# Replacements in a minibinder against a Rhodanobacter response regulator

The target is a DNA-binding NarL/FixJ family response regulator from an unclassified Rhodanobacter, possibly one domain of it.

Target sequence: MNDRLVALIVEDDPGVRGTLVLFVESFPDVDILTAAGFQQASAMIATVARIDLLLCDVMLPGSLSGIDIAEAVAQTHPAAAIVIMSADPQEEIAGLTDRFIFMQKPFGIAELTDVIDNAFLRLRSD

Starting minibinder: MSRERERELKRYLRRLLREFAEHGGAAFIAYARKVLEKLPKEDRRFIIERLRKWEDLLPTIQYLFFGVPPDPPDIEEVRRELRELIEEFE

Computed backbone of the complex, before any changes:
Amino acid sequence: MNDRLVALIVEDDPGVRGTLVLFVESFPDVDILTAAGFQQASAMIATVARIDLLLCDVMLPGSLSGIDIAEAVAQTHPAAAIVIMSADPQEEIAGLTDRFIFMQKPFGIAELTDVIDNAFLRLRSD
Amino acid sequence: MSRERERELKRYLRRLLREFAEHGGAAFIAYARKVLEKLPKEDRRFIIERLRKWEDLLPTIQYLFFGVPPDPPDIEEVRRELRELIEEFE
Repeated sequence: MNDRLVALIVEDDPGVRGTLVLFVESFPDVDILTAAGFQQASAMIATVARIDLLLCDVMLPGSLSGIDIAEAVAQTHPAAAIVIMSADPQEEIAGLTDRFIFMQKPFGIAELTDVIDNAFLRLRSD
Repeated sequence: MSRERERELKRYLRRLLREFAEHGGAAFIAYARKVLEKLPKEDRRFIIERLRKWEDLLPTIQYLFFGVPPDPPDIEEVRRELRELIEEFE
């Protein structure tokens, strides 16, 4: 039985992206996809069978934002947990809805751990 | 490697990250040493491969999870100590 969590991490800074990968891969039974921007993320969203968790930075290069990616994931993978990350306060981010989980950087390890644990609980619901 | 063994080894990795995050570089190195001393040789390789990736990421780990503290640990000293520890056990 495949009970692996599929996580998509969208972040243009390679150090931050690598750190998020390092943290998420410390959980058992995860598969990680990474993208540095909208076009790469969009291609993955369209082609993979399932995304269970999105970690996406609001600020990405180009004219489209992490909110555009979050909306695409919400439409094509409706069961996914969607996390929007930003250095800015929640009140300054246009397009946030109660469908998205917001995390302001820096965020504690405990906060991100809770999100991942909840995504696993949803995946493995009895 | 079995699924249960991988879960056990990953539990050490999560605790290592927590030690760095909550208690700083010295605690991180001390716990890493305890883990490597405890594990059989084949399991050490699993931990070491990941610690090598961590060496380059320590400044970003500090920034992302802690912000910029007024008295940050000497990341270059921690990186050197980590490199020396890895070399001792590889």

All structures and binding changes described here are computed predictions, not experimental observations.

## L64G

What does L64G do to affinity for the target?

It lowers predicted affinity, so the starting design remains the baseline. Leu64, in binder helix 3, nestles among the target's Val16, Thr19, Leu20, Lys105 and Phe107, and shares a backbone hydrogen bond with Phe107. Glycine keeps no steady contact, and the binder's neighboring Phe65 shifts away from target Phe23 and Ile109. Removing the side chain probably leaves a largely hydrophobic pocket underfilled.

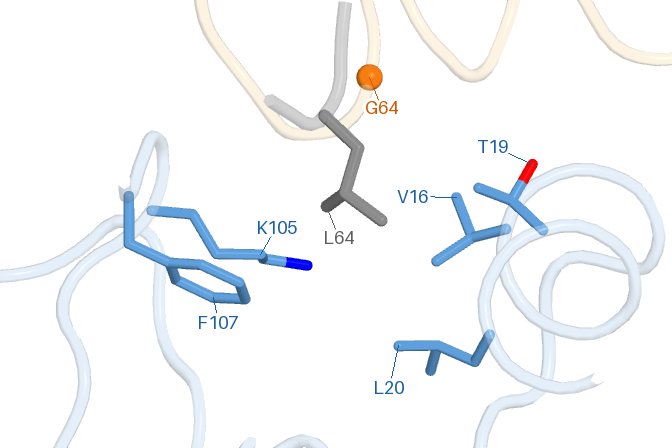
L64G is shown with the old side chain in gray, the new residue in orange, and target Val16, Thr19, Leu20, Lys105 and Phe107 in blue. The close-ups each come from a single predicted structure, whose polar contacts are dashed; a bond that most other predictions lack is treated as absent in the text.

## R7D

Does R7D make the binder stickier to the target?

No, it is predicted to be about equally sticky, and the baseline stays. Arg7, in binder helix 1, rests against target Pro28 and forms a salt bridge with Asp29, but also lies near the target's positive Arg124. Aspartate only grazes Pro28. Losing an attraction and a repulsion together may roughly cancel out.

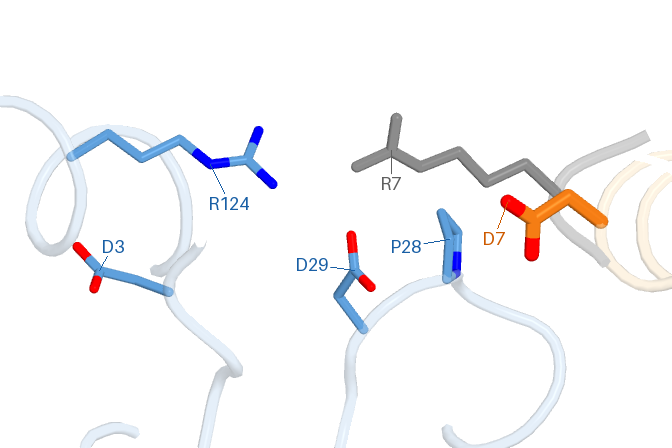
R7D is shown with target Asp3, Pro28, Asp29 and Arg124.

## R7E and F65L

What is the binding consequence of R7E with F65L?

Predicted binding is essentially unaltered, and neither replacement is kept. Binder Glu7 still meets target Pro28 but puts a like charge near Asp29. In binder helix 3, Phe65 touches target Phe23, Phe107, Ile109 and Leu112, whereas Leu65 touches Thr19 and Ile109. New backbone hydrogen bonds to target Gly108 and Ile109 may offset the lost aromatic packing, though this candidate cannot separate the two replacements.

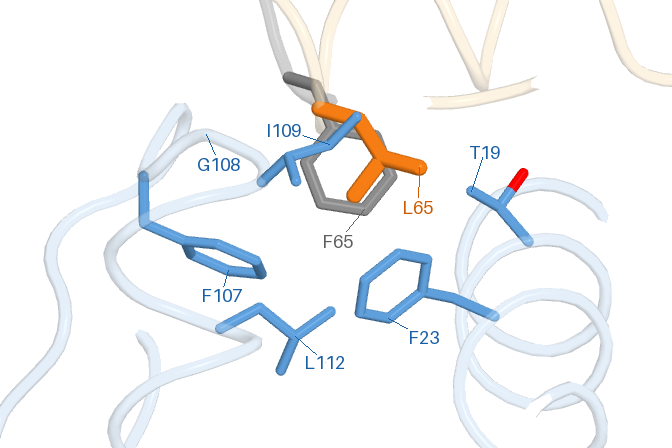
F65L is shown with target Thr19, Phe23, Phe107, Gly108, Ile109 and Leu112.

## L57I

Would L57I tighten or loosen the grip on the target?

It is expected to loosen it, and is not kept. Leu57, in binder helix 3, lies over target Gly15 and Gly18, where the absence of side chains allows a close approach. Isoleucine meets target Thr19 and Leu22 instead. It is similarly hydrophobic, so the likely problem is a shape that fits the shallow glycine patch less well.

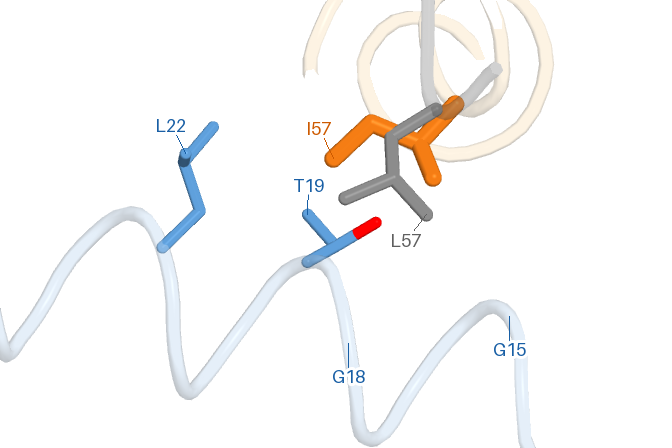
L57I is shown with target Gly15, Gly18, Thr19 and Leu22.

## I61E

Is I61E a gain or a loss for binding?

It is a predicted loss, so the baseline holds. Position 61, in binder helix 3, touches target Thr19 with either side chain, but binder Phe65 loses contact with target Phe23. The probable cost is placing a carboxylate in mostly nonpolar surroundings, where it sheds water without finding a charged partner.

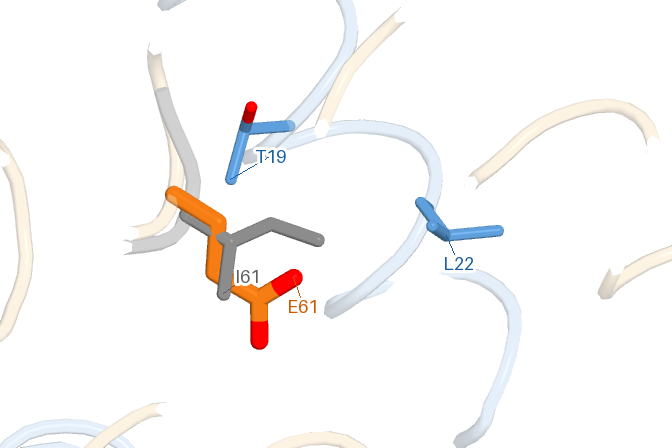
I61E is shown with target Thr19 and Leu22.

## T60S

Is the T60S candidate a poorer binder than the baseline?

No, it is modelled as about equivalent, and the baseline is unchanged. Thr60, in binder helix 3, touches target Gly15 and Val16. Serine, lacking the methyl group, reaches only Gly15, but binder Tyr63 picks up Val16 and may compensate.

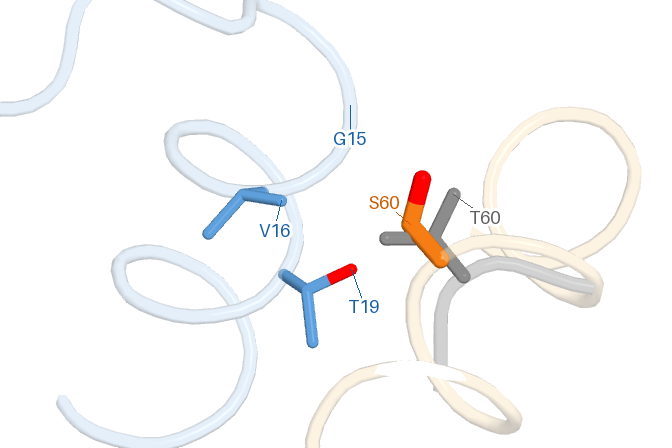
T60S is shown with target Gly15, Val16 and Thr19.

## R7K and L57R

What do R7K and L57R together do to affinity?

They lower predicted affinity, and both are dropped. Binder Lys7 keeps target Pro28 but lacks the Asp29 salt bridge. Binder Arg57 keeps target Gly18 and trades Gly15 for Leu22, while binder Leu64 loses target Thr19. Since position 7 tolerates other replacements, a long, charged side chain at the glycine patch is the likelier cause, although it is not isolated here.

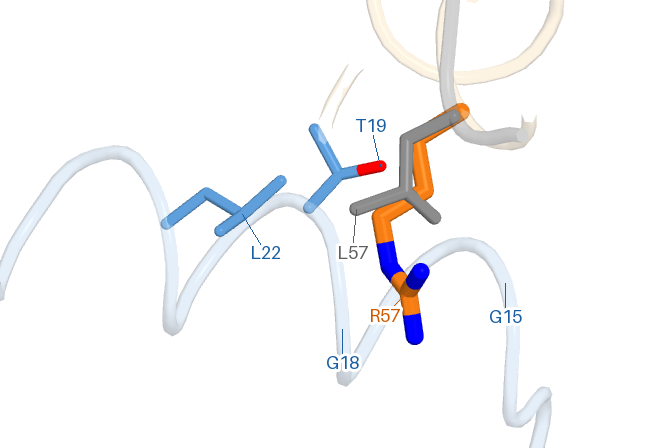
L57R is shown with target Gly15, Gly18, Thr19 and Leu22.

## L64V

Does L64V make the binder stickier?

No, it is predicted to be less sticky, so leucine stays. Binder Val64 still touches target Val16 and Thr19, but gives up Leu20, Lys105 and Phe107, including the backbone hydrogen bond. Hydrophobic character alone seems insufficient, as the pocket apparently needs leucine's reach too.

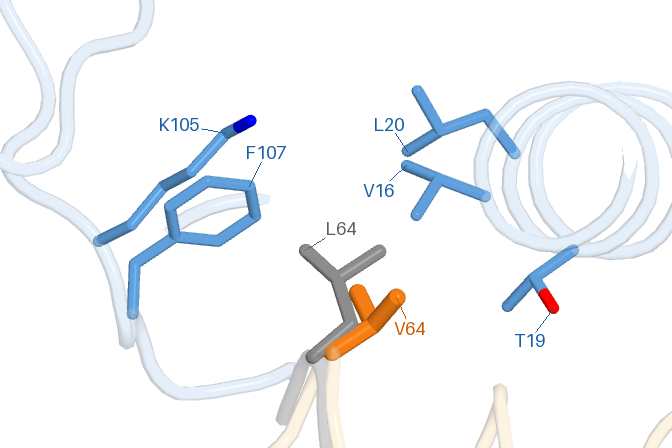
L64V is shown with target Val16, Thr19, Leu20, Lys105 and Phe107.

## K10H and L57M

How does binding respond to K10H with L57M?

Predicted binding is reduced, and neither is carried forward. Lys10, in binder helix 1, hydrogen-bonds to the backbone of target Glu25 and Phe27 and leans on Ser26. Histidine bonds to Glu25 and Ser26 instead and also touches Phe27 and Pro28. Binder Met57 keeps both target glycines and adds Thr19 and Leu22.

Meanwhile, binder Leu64 loses target Val16, and binder Phe65 loses target Phe23. The added contacts may come at the expense of more valuable packing, but neither replacement can be blamed alone.

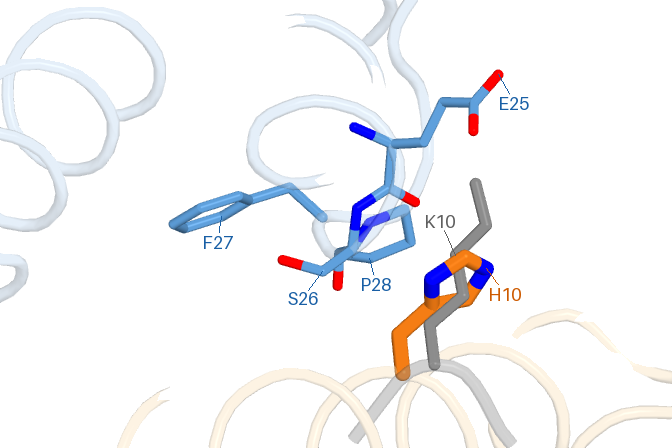
K10H is shown with target Glu25, Ser26, Phe27 and Pro28.

## K10R and A21V

Is K10R with A21V a gain or a loss?

Seemingly neither: the prediction is a wash, and the baseline stands. Binder Arg10 retains the positive charge and the bond to target Glu25's backbone, exchanging the Phe27 bond for packing against Phe27 and Pro28. Farther along binder helix 1, Val21 touches target Ile109 as alanine does. Both replacements broadly preserve the local chemistry, which may explain the result.

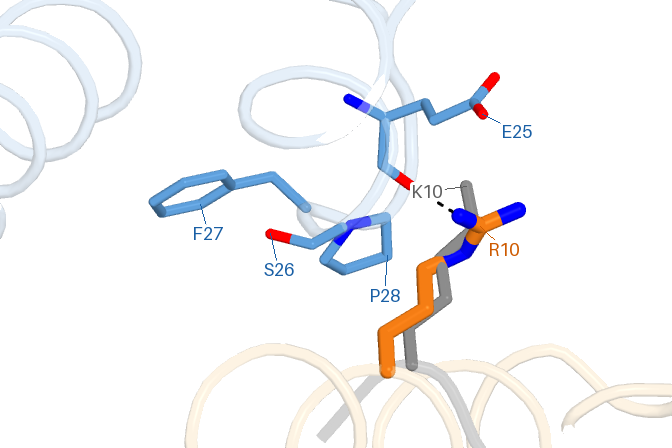
K10R is shown with target Glu25, Ser26, Phe27 and Pro28.

## K10E

Would K10E tighten or loosen the grip?

It loosens the modelled grip and is discarded. Binder Glu10 merely brushes target Glu25 and Ser26, without lysine's hydrogen bonds. Backbone carbonyls at the end of a helix favor positive hydrogen-bond donors, which probably explains why glutamate suits this part of the target poorly.

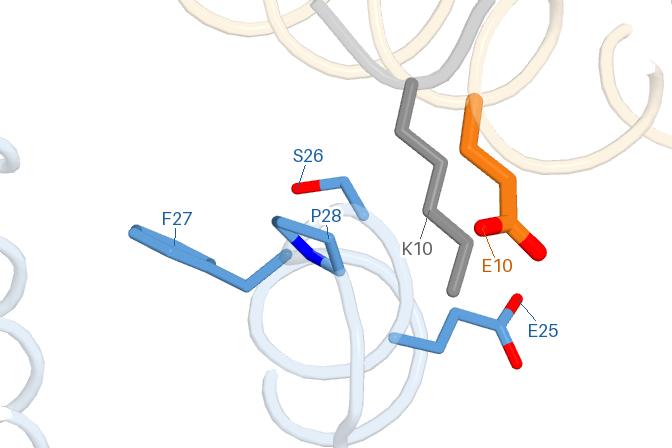
K10E is shown with target Glu25, Ser26, Phe27 and Pro28.

## R7Y and L57I

Is the candidate with R7Y and L57I a poorer binder than the baseline?

Yes, it is predicted to be far poorer, and is set aside. Binder Tyr7 keeps target Pro28 but loses the Asp29 salt bridge, while binder Ile57 again leaves the target's glycines for Thr19 and Leu22. L57I is unfavorable alone and likely contributes, but the contacts do not explain why the pair fares so badly.

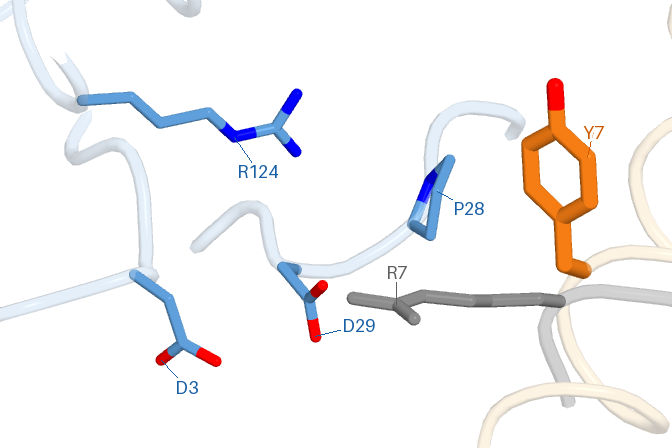
R7Y is shown with target Asp3, Pro28, Asp29 and Arg124.

## A21L

What does A21L do to affinity?

It raises predicted affinity, and this candidate becomes the baseline. Binder Leu21 meets the same target residue as alanine, Ile109, but probably covers more of its hydrophobic surface. The shorter valine, tried alongside K10R, shows no such gain. A backbone hydrogen bond also appears between binder Phe66 and target Phe107 and may contribute.

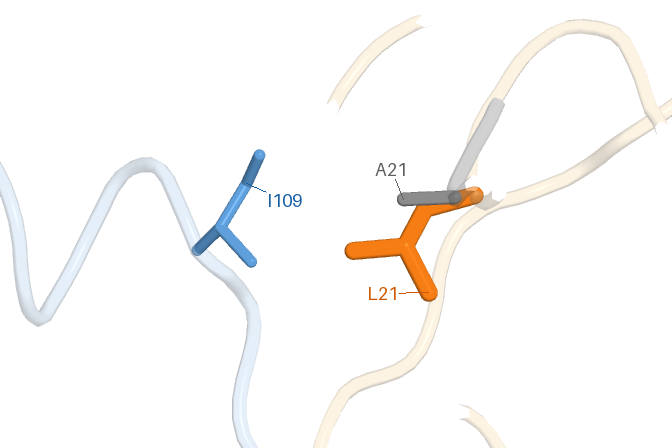
A21L is shown with target Ile109.

## L64P

Does L64P make the binder stickier?

No, it is computed to be far less sticky, so the A21L baseline remains. Binder Pro64 only skims target Lys105, Pro106 and Phe107, losing leucine's packing and backbone bond. Proline has no amide hydrogen and may distort helix 3. Consistent with that, binder Leu57 loses target Gly15 and binder Thr60 loses target Val16.

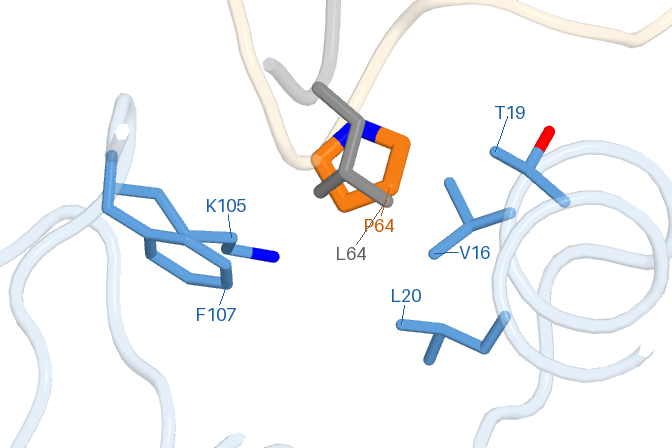
L64P is shown with target Val16, Thr19, Leu20, Lys105 and Phe107.

## W54M and F66K

What is the binding consequence of W54M with F66K?

Predicted binding is greatly enhanced, and both join A21L in the baseline. In binder helix 3, Met54 keeps tryptophan's contact with target Leu22. In the following loop, Lys66 keeps phenylalanine's contacts with target Pro106 and Phe107, but loses Gly108 and the Phe107 backbone bond. Binder Leu13, Arg50 and Tyr63 newly reach target Ser26, Leu22 and Pro106, respectively, while binder Leu64 loses target Val16.

Exchanging bulky rings for flexible chains may let the binder settle more closely, but the credit cannot be assigned to either replacement.

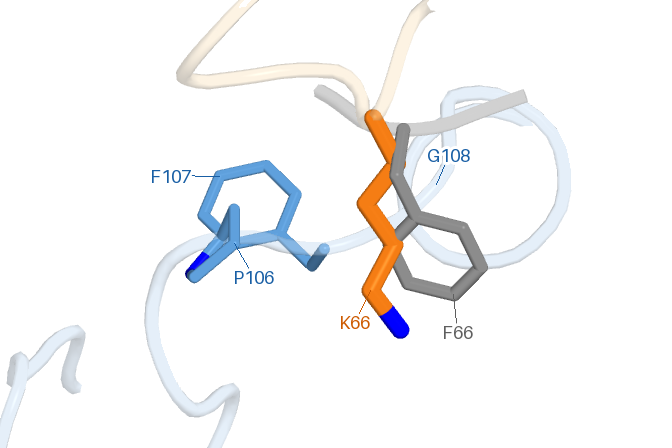
F66K is shown with target Pro106, Phe107 and Gly108.

## R7Y

Is R7Y by itself a gain or a loss?

It is predicted to be neither, and arginine stays. Binder Tyr7 still rests on target Pro28, and a hydrogen bond to Asp29 replaces the salt bridge. Tyrosine thus seems tolerable here, although the changed baseline limits comparison with its earlier pairing with L57I.

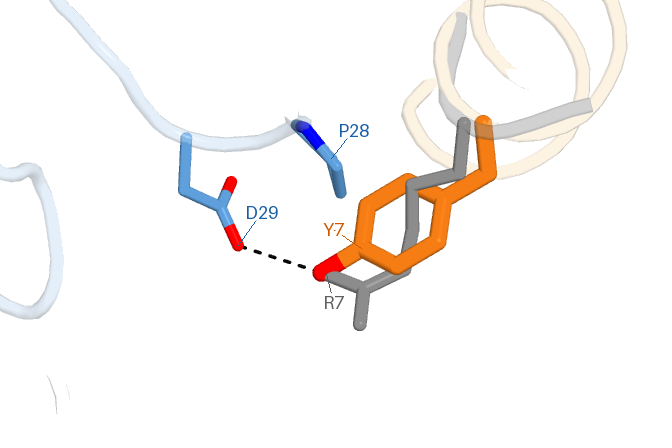
R7Y is shown with target Pro28 and Asp29.

## R18E and D74E

Would R18E with D74E tighten or loosen the grip?

Likely neither: predicted binding is about the same, and the pair is not kept. Position 18, in binder helix 1, hardly reaches target Ile109 before or after, and binder loop position 74 has no steady contact either way. Binder Tyr63 and Lys66 lose their hold on the target's Pro106–Phe107 loop, suggesting that those contacts are dispensable.

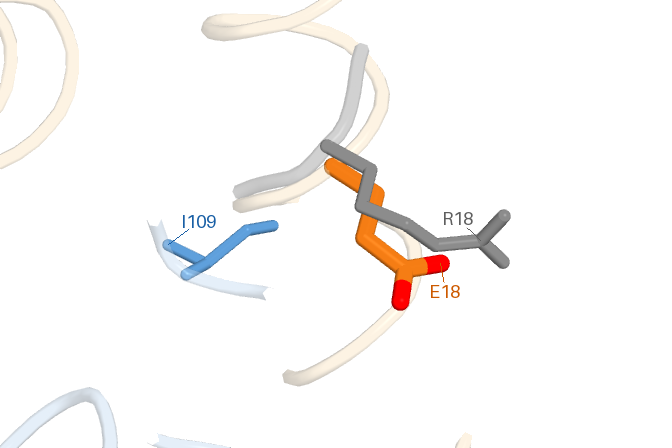
R18E is shown with target Ile109.

## I61E on the updated baseline

Is the I61E candidate a poorer binder than the current baseline?

Yes, it is predicted to be far poorer, so isoleucine stays. Binder Glu61 now scarcely reaches target Thr19, and binder Phe65 loses that residue too. A backbone bond gained between binder Lys66 and target Phe107 does not rescue it. As before, an unpaired charge in nonpolar surroundings is the likely cost.

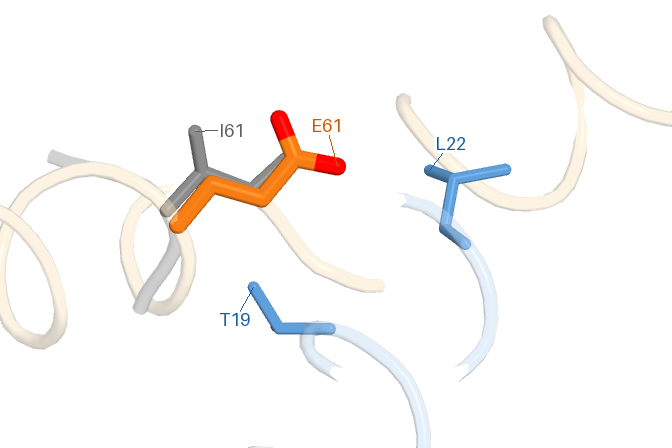
I61E is shown with target Thr19 and Leu22.

## What this target wants from a binder

The best design overall carries A21L, W54M and F66K. It is predicted to bind far better than the start, and its interface is modelled with confidence.

Final sequence: MSRERERELKRYLRRLLREFLEHGGAAFIAYARKVLEKLPKEDRRFIIERLRKMEDLLPTIQYLFKGVPPDPPDIEEVRRELRELIEEFE

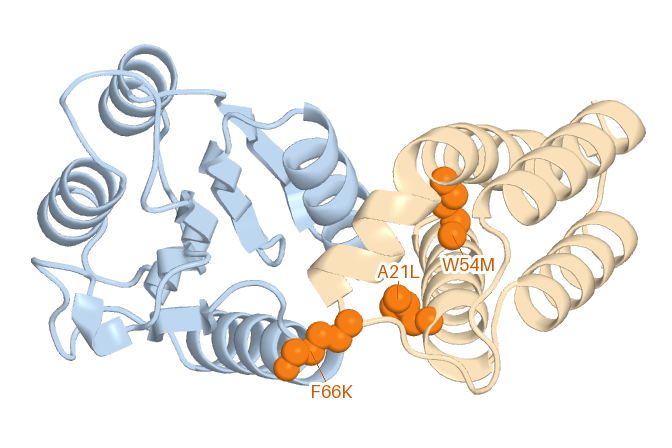
The final complex shows the target in pale blue and the binder in pale orange, with side chains that differ from the start as orange spheres.

The predictions favor a closely fitted hydrophobic face on binder helix 3: Leu57 over target Gly15 and Gly18, Ile61 against target Thr19, and Leu64 reaching target Leu20 and Phe107 with its backbone bond intact. Binder Phe65 extends this face, although leucine is tolerated there in one paired candidate.

On binder helix 1, they favor a positive hydrogen-bond donor at position 10 for the target backbone near Glu25, and leucine at position 21 against target Ile109. Binder Met54 and Lys66 are favored as a pair over the original aromatics. Binder position 7 accepts varied chemistry, and positions 18, 60 and 74 tolerate the replacements tried.

The changes to avoid in the binder are a shorter side chain or proline at 64, a negative charge at 10 or 61, and probably any departure from leucine at 57, since every candidate altered there has weaker predicted binding.